# Editing an antibody Fv against a DUF4326 protein

The target is a DUF4326 domain-containing protein from the Terrabacteria group.

Target sequence: MQKVVNRRKDREEVYIGRGSKWGNPFKVGEHGAKGECVQLFTEWICRGEGRYLLNQLGELEGKTLGCYCAPKGGTDHTHRPWVCHGQVLLALLQHRRAKLSRRAAA

Starting Fv, numbered sequentially along each chain: VH: EVQLQQSGAELVKPGASVKLSCTASGFSVTSKFMHWVKQRPEQGLEWIGRILRKLGLLKYDPKFQGKATITADTSSNAAYLQLSSLTSEDTAVYFCARGPFQLYYWGQGTLVTVSS VL: DIVLTQSPASLAVSLGQRATISCRASESVSDIVSEYMHWYQQKPGQPPKLLIYRVSNLQSGIPTRFSGSGSRTDFTLTINPVEADDVATYYCQQSLNFPLAFGGGTKLEIK

Predicted structure:
């Protein structure tokens, strides 16, 4: 299954960190604690100024995501508490796949 | 220690404008979400809007569009609420608060009285 | 807009007993990450004070006799046991969608 990996440790197919359009605009320490910045990213991408990216999620489908905030060995959206905005993107991708499967079956 | 100190009570005439201040100590006001909340006498709380000045994020309740203007300033380390075209419906206590989702810190409130 | 309906509007409870305050949202206040319902206490002449965030997380410094539960549209604040210091008005607040919204409040009195 798809993972987000730490770019210092593993090779990614798509970079999702600072400087990319997928980056979390909220900095730990400045805008909130680590978990708070993940929640701010969720608000921003789902309901805020970043929601245009929801129509672009297909770019990430099936690809290993990379940033500097992922733990060693990588992670995915099934591992709580979330520490990386990449876990939010993976959850959104899983939700998107489930919706598309329901439409195809109906 | 995080503190939010609000400006003093205002007595104003209908049709005028007023600008309320909320001065932060213990943090930079422009780097945090700052909210304004209205409470009319013996009534509940109404969210007016919020600002994260450093990232240029600003949001209002549509009910306050045109009525309220929220700003924040680094040099004064304060958030501001300006209310225009005041009517008796604007008589209330106005709170500033800090928090991204839930509101962790609150100012003491500023009473605005609109009286003819 | 999400409307929050609190019940009851007022509540009288004997010292040492349980108080239960309900908040119902007109739409779910959940997303894929969390549920965005928060609770505040407000005493006369004071600003609101955060008690509980994201349904059931107790804010630092708040006594454990305050607890929260619920999901999607139905949420509950519980005070058990009620103490004299708990005389106040309690508000729920959602932060899922703009505009942010508060419930109408529930006044708690000691019987």
């Amino acid at each position: 299954m798809q993972k987000v990996v730490n770019r210092r440790k593993d090779r990614e197919e798509v970079y999702i960190g600072r400087g990319s359009k997928w980056g979390n605009p909220f900095k730990v320490g400045e805008h909130g604690a680590k978990g708070e910045c993940v929640q701010l990213f969720t608000e921003w991408i789902c309901r805020g100024e970043g929601r245009y990216l929801l129509n672009q999620l297909g770019e990430l489908e099936g690809k290993t995501l990379g940033c500097y905030c992922a733990p060693k060995g990588g992670t995915d959206h099934t591992h709580r508490p979330w520490v990386c905005h990449g876990q939010v993107l993976l959850a959104l991708l899983q939700h998107r796949r489930a919706k598309l499967s329901r439409r195809a079956a109906a | 220690e995080v503190q939010l100190q609000q400006s003093g009570a205002e007595l104003v005439k209908p049709g005028a404008s007023v600008k309320l201040s909320c001065t932060a100590s213990g943090f930079s006001v422009t780097s945090k979400f700052m909210h304004w909340v209205k409470q009319r006498p013996e009534q509940g709380l109404e969210w007016i809007g919020r600002i994260l000045r450093k990232l240029g994020l600003l949001k209002y309740d549509p009910k306050f569009q045109g009525k309220a203007t929220i700003t924040a300033d680094t040099s004064s380390n304060a958030a501001y609420l300006q209310l225009s075209s005041l009517t008796s419906e604007d008589t209330a206590v106005y709170f500033c608060a800090r928090g991204p989702f839930q509101l962790y810190y609150w100012g003491q409130g500023t009473l605005v009285t609109v009286s003819s | 807009d999400i409307v929050l309906t609190q019940s009851p509007a007022s509540l009288a409870v004997s010292l040492g007993q349980r108080a239960t305050i309900s908040c119902r949202a007109s739409e779910s206040v959940s997303d894929i990450v969390s549920e965005y319902m928060h609770w505040y206490q407000q005493k006369p002449g004071q600003p609101p004070k955060l008690l509980i965030y994201r349904v059931s997380n107790l804010q630092s410094g708040i006594p454990t006799r305050f607890s929260g539960s619920g999901s999607r549209t139905d949420f509950t604040l519980t005070i058990n046991p009620v103490e004299a210091d708990d005389v106040a008005t309690y508000y729920c607040q959602q932060s899922l969608n703009f505009p942010l919204a508060f419930g109408g409040g529930t006044k708690l009195e000691i019987k």

All structures and binding outcomes here are computed predictions, not experimental measurements.

## Design 1: heavy-chain Y104->N, light-chain S34->A

Heavy-chain Y104 in CDR-H3 hydrogen-bonds to the target's E36, while light-chain S34 in CDR-L1 has no lasting contact. How does shrinking both compare with the start?

Result: The design ranks higher and becomes the running best. N104 leaves the target, A34 grazes the target's Q39, and light-chain R54 loses its hydrogen bond to Q39. The tyrosine seems dispensable, but the contacts do not explain the gain.

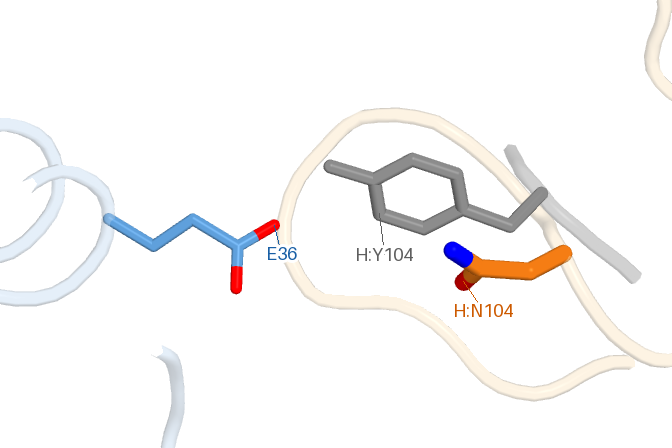
Heavy-chain Y104->N near the target's E36, with the old side chain gray, the new one orange and target residues blue. Here and below, any dashes link polar atoms that lie close in one sampled model; only those that persist from model to model count as bonds in the text.

## Design 2: light-chain V33->E, R54->T

V33 in CDR-L1 rests against the target's T42 and W82, and R54 in CDR-L2 against its Q39. What do an acid and a threonine do here?

Result: The pair ranks far lower than the running best, with no reliable binding arrangement predicted. Burying a charge beside W82 may be costly, though R54->T could contribute.

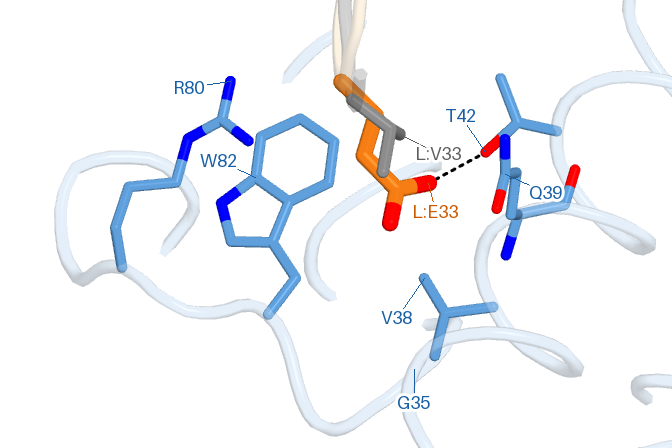
Light-chain V33->E among the target's Q39, T42, R80 and W82.

## Design 3: heavy-chain L52->F, K54->E, light-chain D31->W

In CDR-H2, L52 meets the target's F26 and H31, and K54 forms a salt bridge with its E30. Light-chain D31 skims the target's T42. What follows from two new rings and a charge reversal?

Result: This design ranks far lower, and its placement is uncertain. E54 would probably repel E30, and either ring might crowd the interface.

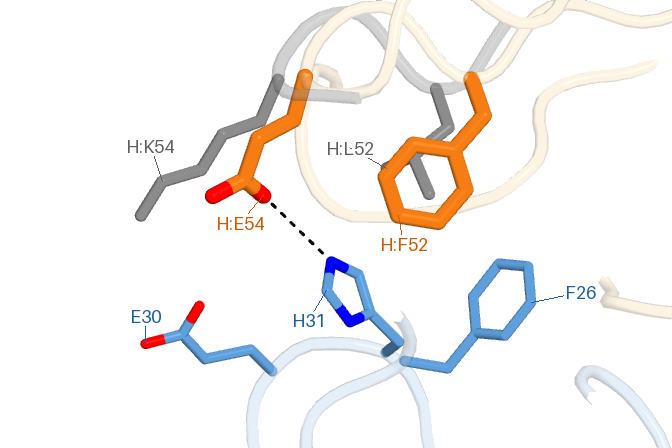
Heavy-chain L52->F and K54->E with the target's F26, E30 and H31.

## Design 4: heavy-chain L57->I

L57 in CDR-H2 lies against the target's F26 and E49. Does swapping it for its isomer matter?

Result: The edit alone ranks far lower, leaving no dependable model of the complex. Isoleucine is just as hydrophobic but branches nearer the backbone, so shape is the likely problem.

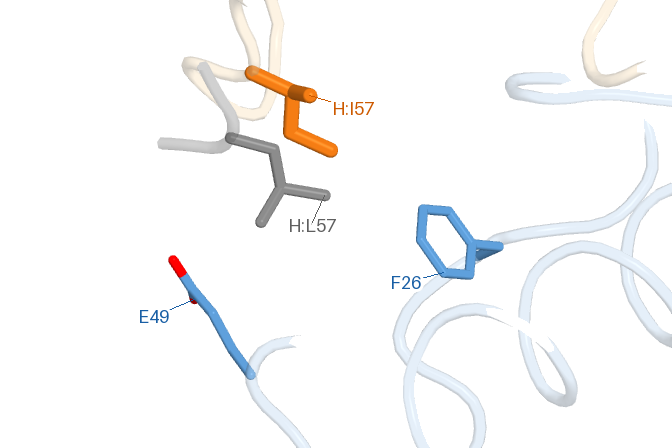
Heavy-chain L57->I beside the target's F26 and E49.

## Design 5: heavy-chain F33->M, light-chain N97->W, F98->N

Heavy-chain F33 in CDR-H1 contacts the target's F26 and L40. In CDR-L3, N97 brushes the target's R47 and F98 leans on its E43. How does removing two rings and adding another fare?

Result: It ranks far lower, without a convincing fit. Losing the flat surfaces of both phenylalanines may hurt, as may the bulk of W97.

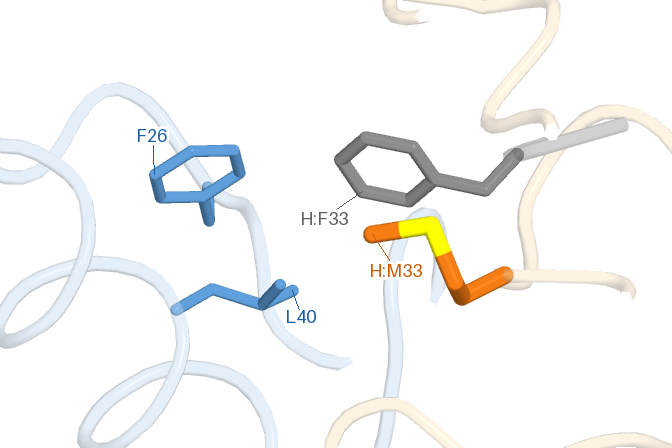
Heavy-chain F33->M near the target's F26 and L40.

## Design 6: light-chain Y36->H, L96->D, N97->R

These contacts are slight: Y36 in CDR-L1 with the target's Q39, L96 in CDR-L3 with its E43 and R47, and N97 with R47. What do histidine and two charges bring?

Result: Together they rank far lower, and the Fv finds no clear position. Each new charge could meet a like charge, D96 near E43 and R97 near R47.

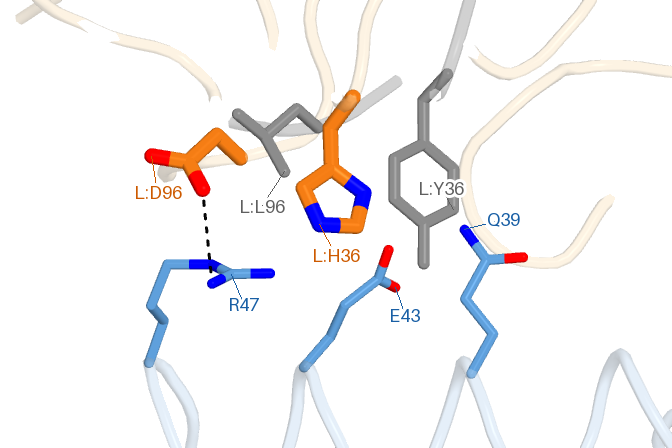
Light-chain Y36->H and L96->D with the target's Q39, E43 and R47.

## Design 7: heavy-chain R50->L

R50 in CDR-H2 forms a salt bridge with the target's E43. What happens with leucine instead?

Result: The design ranks far lower, with no trustworthy complex predicted. Leucine cannot balance the acid's charge, so this single edit suggests that the salt bridge is an anchor.

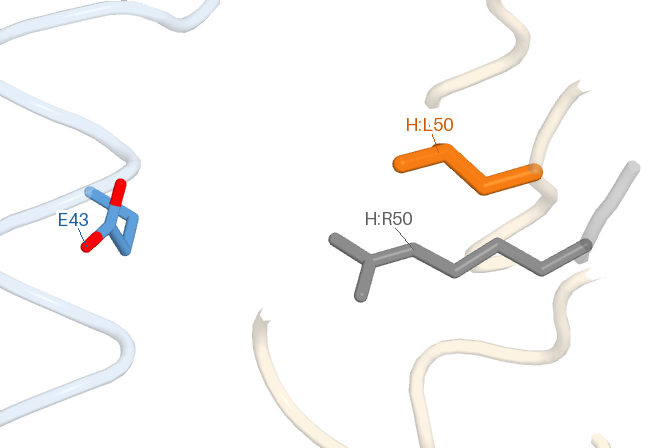
Heavy-chain R50->L opposite the target's E43.

## Design 8: light-chain V33->A

V33 sits against the target's T42 and W82. What does trimming it to a methyl group do?

Result: Alanine ranks higher, giving a new running best. It keeps both contacts and adds a backbone hydrogen bond to the target's R80, while light-chain D31 and A34 settle against the target's T42 and Q39, respectively. The smaller side chain probably lets CDR-L1 move closer.

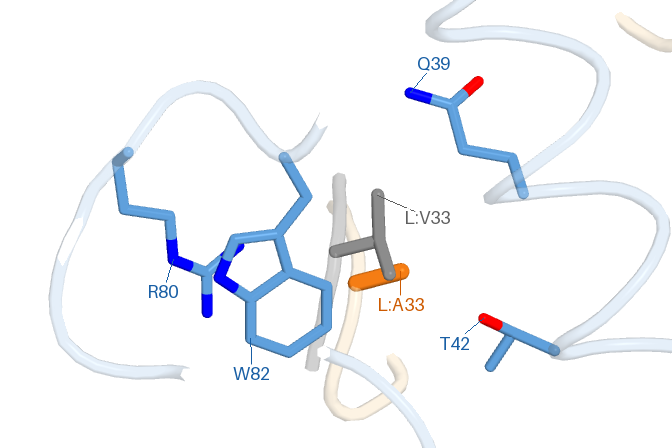
Light-chain V33->A among the target's Q39, T42, R80 and W82.

## Design 9: heavy-chain F33->H, L57->F, light-chain L100->H

In the running best, heavy-chain F33 touches the target's L40, and L57 its F26. Light-chain L100 in CDR-L3 makes no regular contact. How do three different rings compare?

Result: The combination ranks higher, and all three edits carry forward. H33 retains L40, H100 stays clear, and F57 spans the target's F26, W44 and E49. Heavy-chain K32 also gains contacts with the target's G29 and E30, and F101 with its E43. Broader aromatic contact at 57 is a plausible cause, but no edit is isolated.

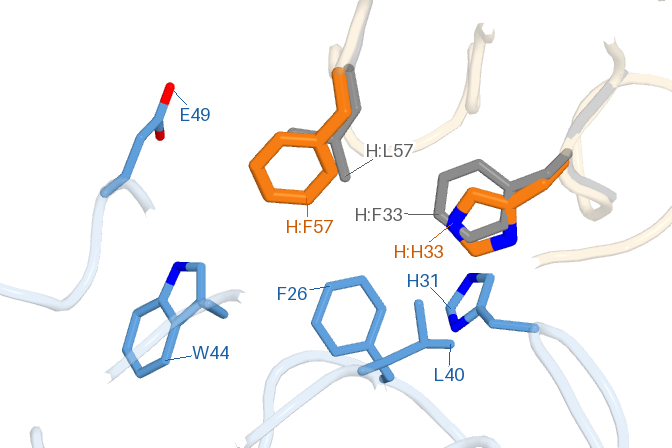
Heavy-chain L57->F and F33->H with the target's F26, L40, W44 and E49.

## Design 10: heavy-chain F101->W

F101 in CDR-H3 covers the target's helical residues Q39, L40 and E43. What does a larger ring change?

Result: Tryptophan ranks far lower. It reaches the target's E36 and hydrogen-bonds to E43, but heavy-chain K32 and K54 lose contacts with the target's G29–E30 loop. The extra bulk may shift the heavy chain, costing more than it gains locally.

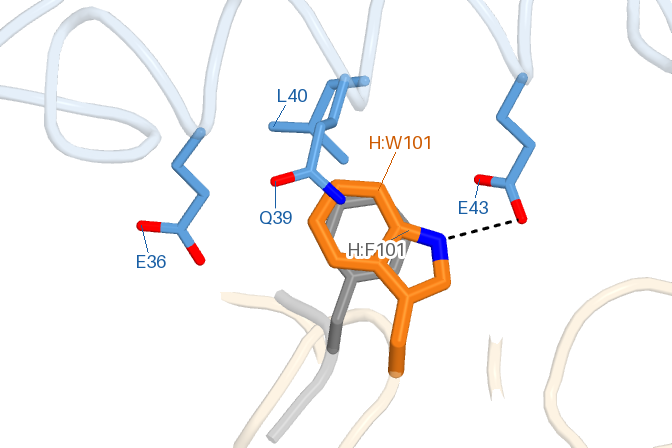
Heavy-chain F101->W against the target's E36, Q39, L40 and E43.

## Design 11: heavy-chain S31->P, light-chain A33->G

Heavy-chain S31 in CDR-H1 hydrogen-bonds to the target's E30. Light-chain A33 meets the target's T42, W82 and R80. How do proline and glycine fare?

Result: They rank far lower. P31 touches E30 without the hydrogen bond, G33 only skims R80 and W82, and heavy-chain K32 loses contacts with the target's G29 and E30. Both the hydroxyl and the methyl group plausibly matter.

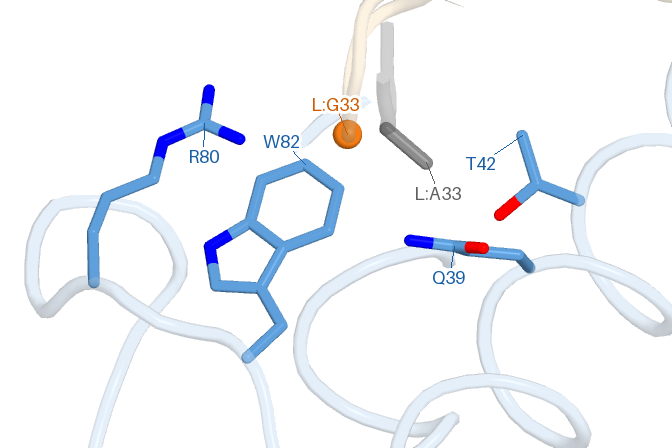
Light-chain A33->G near the target's T42, R80 and W82.

## Design 12: heavy-chain P100->R, F101->N, light-chain Y36->N

In CDR-H3, P100 contacts the target's E36 and L40, and F101 its Q39, L40 and E43. Light-chain Y36 also meets Q39. What if all three become strongly polar?

Result: The design ranks far lower and cannot be placed reliably. Arginine could pair with E36, but stripping the nonpolar cover from L40 may outweigh that.

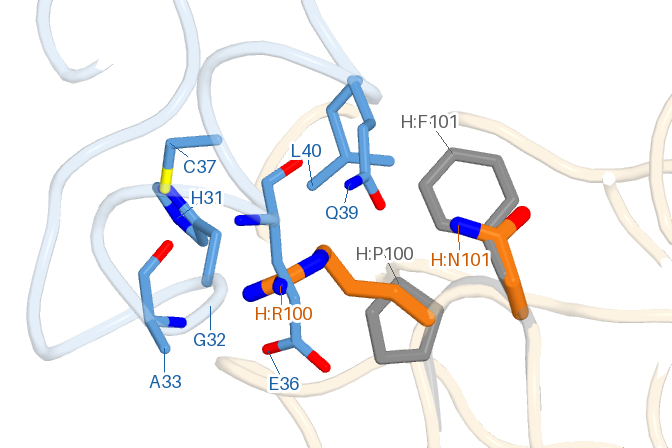
Heavy-chain P100->R and F101->N, laid onto the earlier design's pose, near the target's E36, Q39 and L40.

## Design 13: light-chain I32->L, A33->P, F98->M

I32 and A33 both contact the target's T42 and W82 and hydrogen-bond through the backbone to its R80. I32 also reaches the target's L92, and F98 its E43. What do other nonpolar shapes do?

Result: These edits rank far lower, with the binding arrangement unresolved. Proline lacks a backbone NH and may distort CDR-L1, though the other edits could share responsibility.

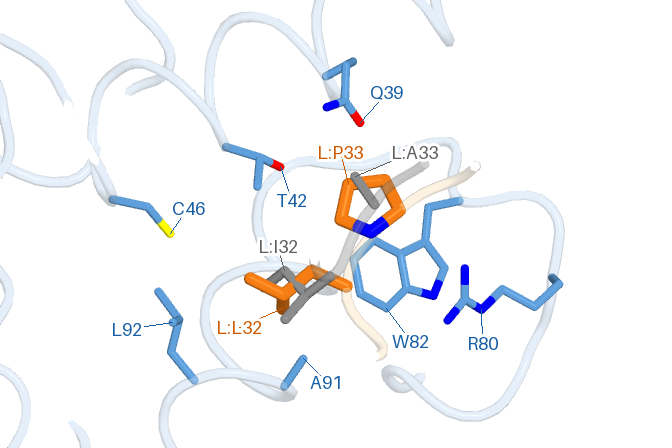
Light-chain I32->L and A33->P with the target's T42, R80, W82 and L92.

## Design 14: heavy-chain P100->D, light-chain A34->D

Heavy-chain P100 touches the target's E36 and L40, and light-chain A34 its Q39. How do two aspartates compare?

Result: The pair ranks lower. D34 gains a hydrogen bond to Q39, but D100 sits near the like-charged E36, and heavy-chain S31 and K32 lose bonds to the target's E30 and G29. Repulsion may be displacing the heavy chain.

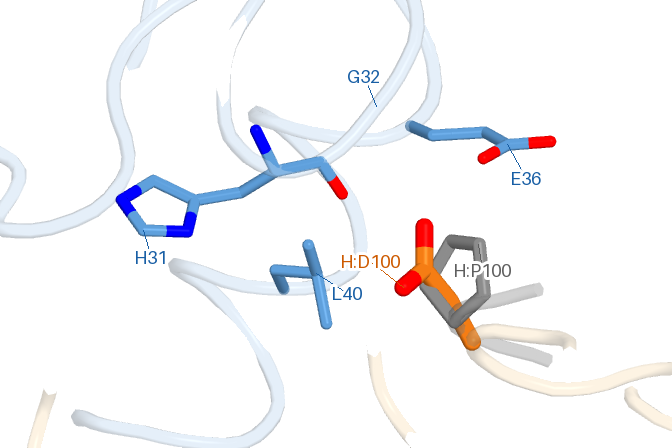
Heavy-chain P100->D beside the target's E36 and L40.

## Design 15: heavy-chain F101->L, light-chain A33->V

Heavy-chain F101 spans the target's Q39, L40 and E43, while light-chain A33 nestles against its T42 and W82. What comes of shrinking one and restoring valine at the other?

Result: This ranks far lower. L101 reaches only Q39. V33 keeps alanine's contacts, but light-chain I32 loses T42 and A34 loses Q39. Leucine likely underfills its site, and valine already ranks below alanine in design 8.

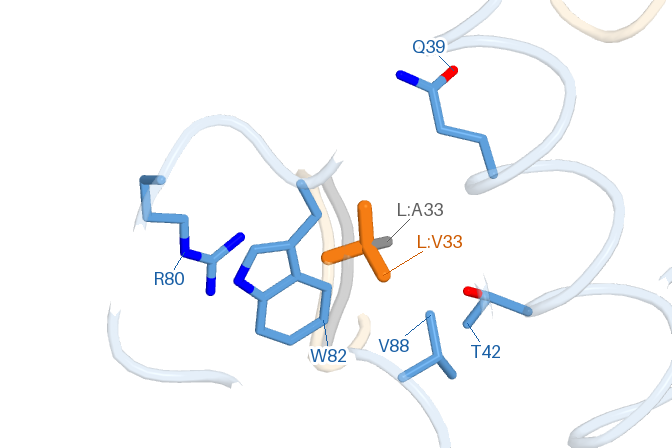
Light-chain A33->V among the target's Q39, T42, R80 and W82.

## Design 16: light-chain Y36->W, R54->K, F98->L

Y36 rests on the target's Q39, R54 grazes it, and F98 lies against the target's E43. How do chemically similar replacements fare?

Result: The set ranks far lower. W36 and K54 keep comparable contacts, but L98 scarcely reaches E43. Light-chain D31 also loses close contact with the target's T42 and R47, suggesting that the altered shapes unseat the light chain.

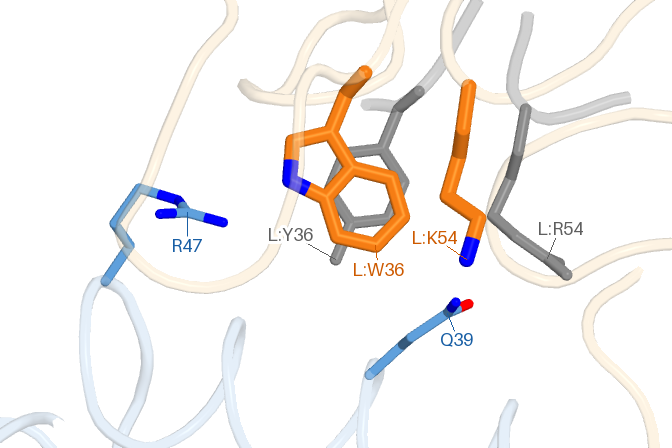
Light-chain Y36->W and R54->K near the target's Q39 and R47.

## The overall best and what the target wants

Design 9 is the overall best, ranking far higher than the start with a confidently predicted interface. It carries heavy-chain F33->H, L57->F and Y104->N, and light-chain V33->A, S34->A and L100->H.

Final sequence: VH: EVQLQQSGAELVKPGASVKLSCTASGFSVTSKHMHWVKQRPEQGLEWIGRILRKLGFLKYDPKFQGKATITADTSSNAAYLQLSSLTSEDTAVYFCARGPFQLNYWGQGTLVTVSS VL: DIVLTQSPASLAVSLGQRATISCRASESVSDIAAEYMHWYQQKPGQPPKLLIYRVSNLQSGIPTRFSGSGSRTDFTLTINPVEADDVATYYCQQSLNFPHAFGGGTKLEIK

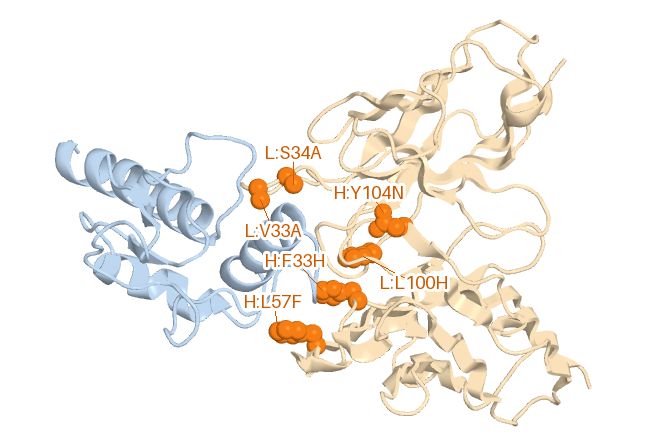
The final complex, with the target pale blue, the binder pale orange and side chains that differ from the start as orange spheres.

On the heavy chain, the predictions favor a positive R50 opposite the target's E43 and a phenylalanine-sized ring at 101 across its Q39, L40 and E43. With less direct evidence, they favor P100 and H33 on L40, L52 and F57 around the target's F26, and polar S31, K32 and K54 along its G29–E30 loop.

On the light chain, they favor alanine at 33, small enough to seat CDR-L1 against the target's T42, R80 and W82. The best design also keeps nonpolar I32 beside W82, acidic D31 paired with the target's R47, and F98 against E43.

The predictions argue most clearly against heavy-chain L50, I57 and W101. Combined edits also caution against acids facing the target's E30 or E36, and against glutamate, glycine or proline at light-chain 33.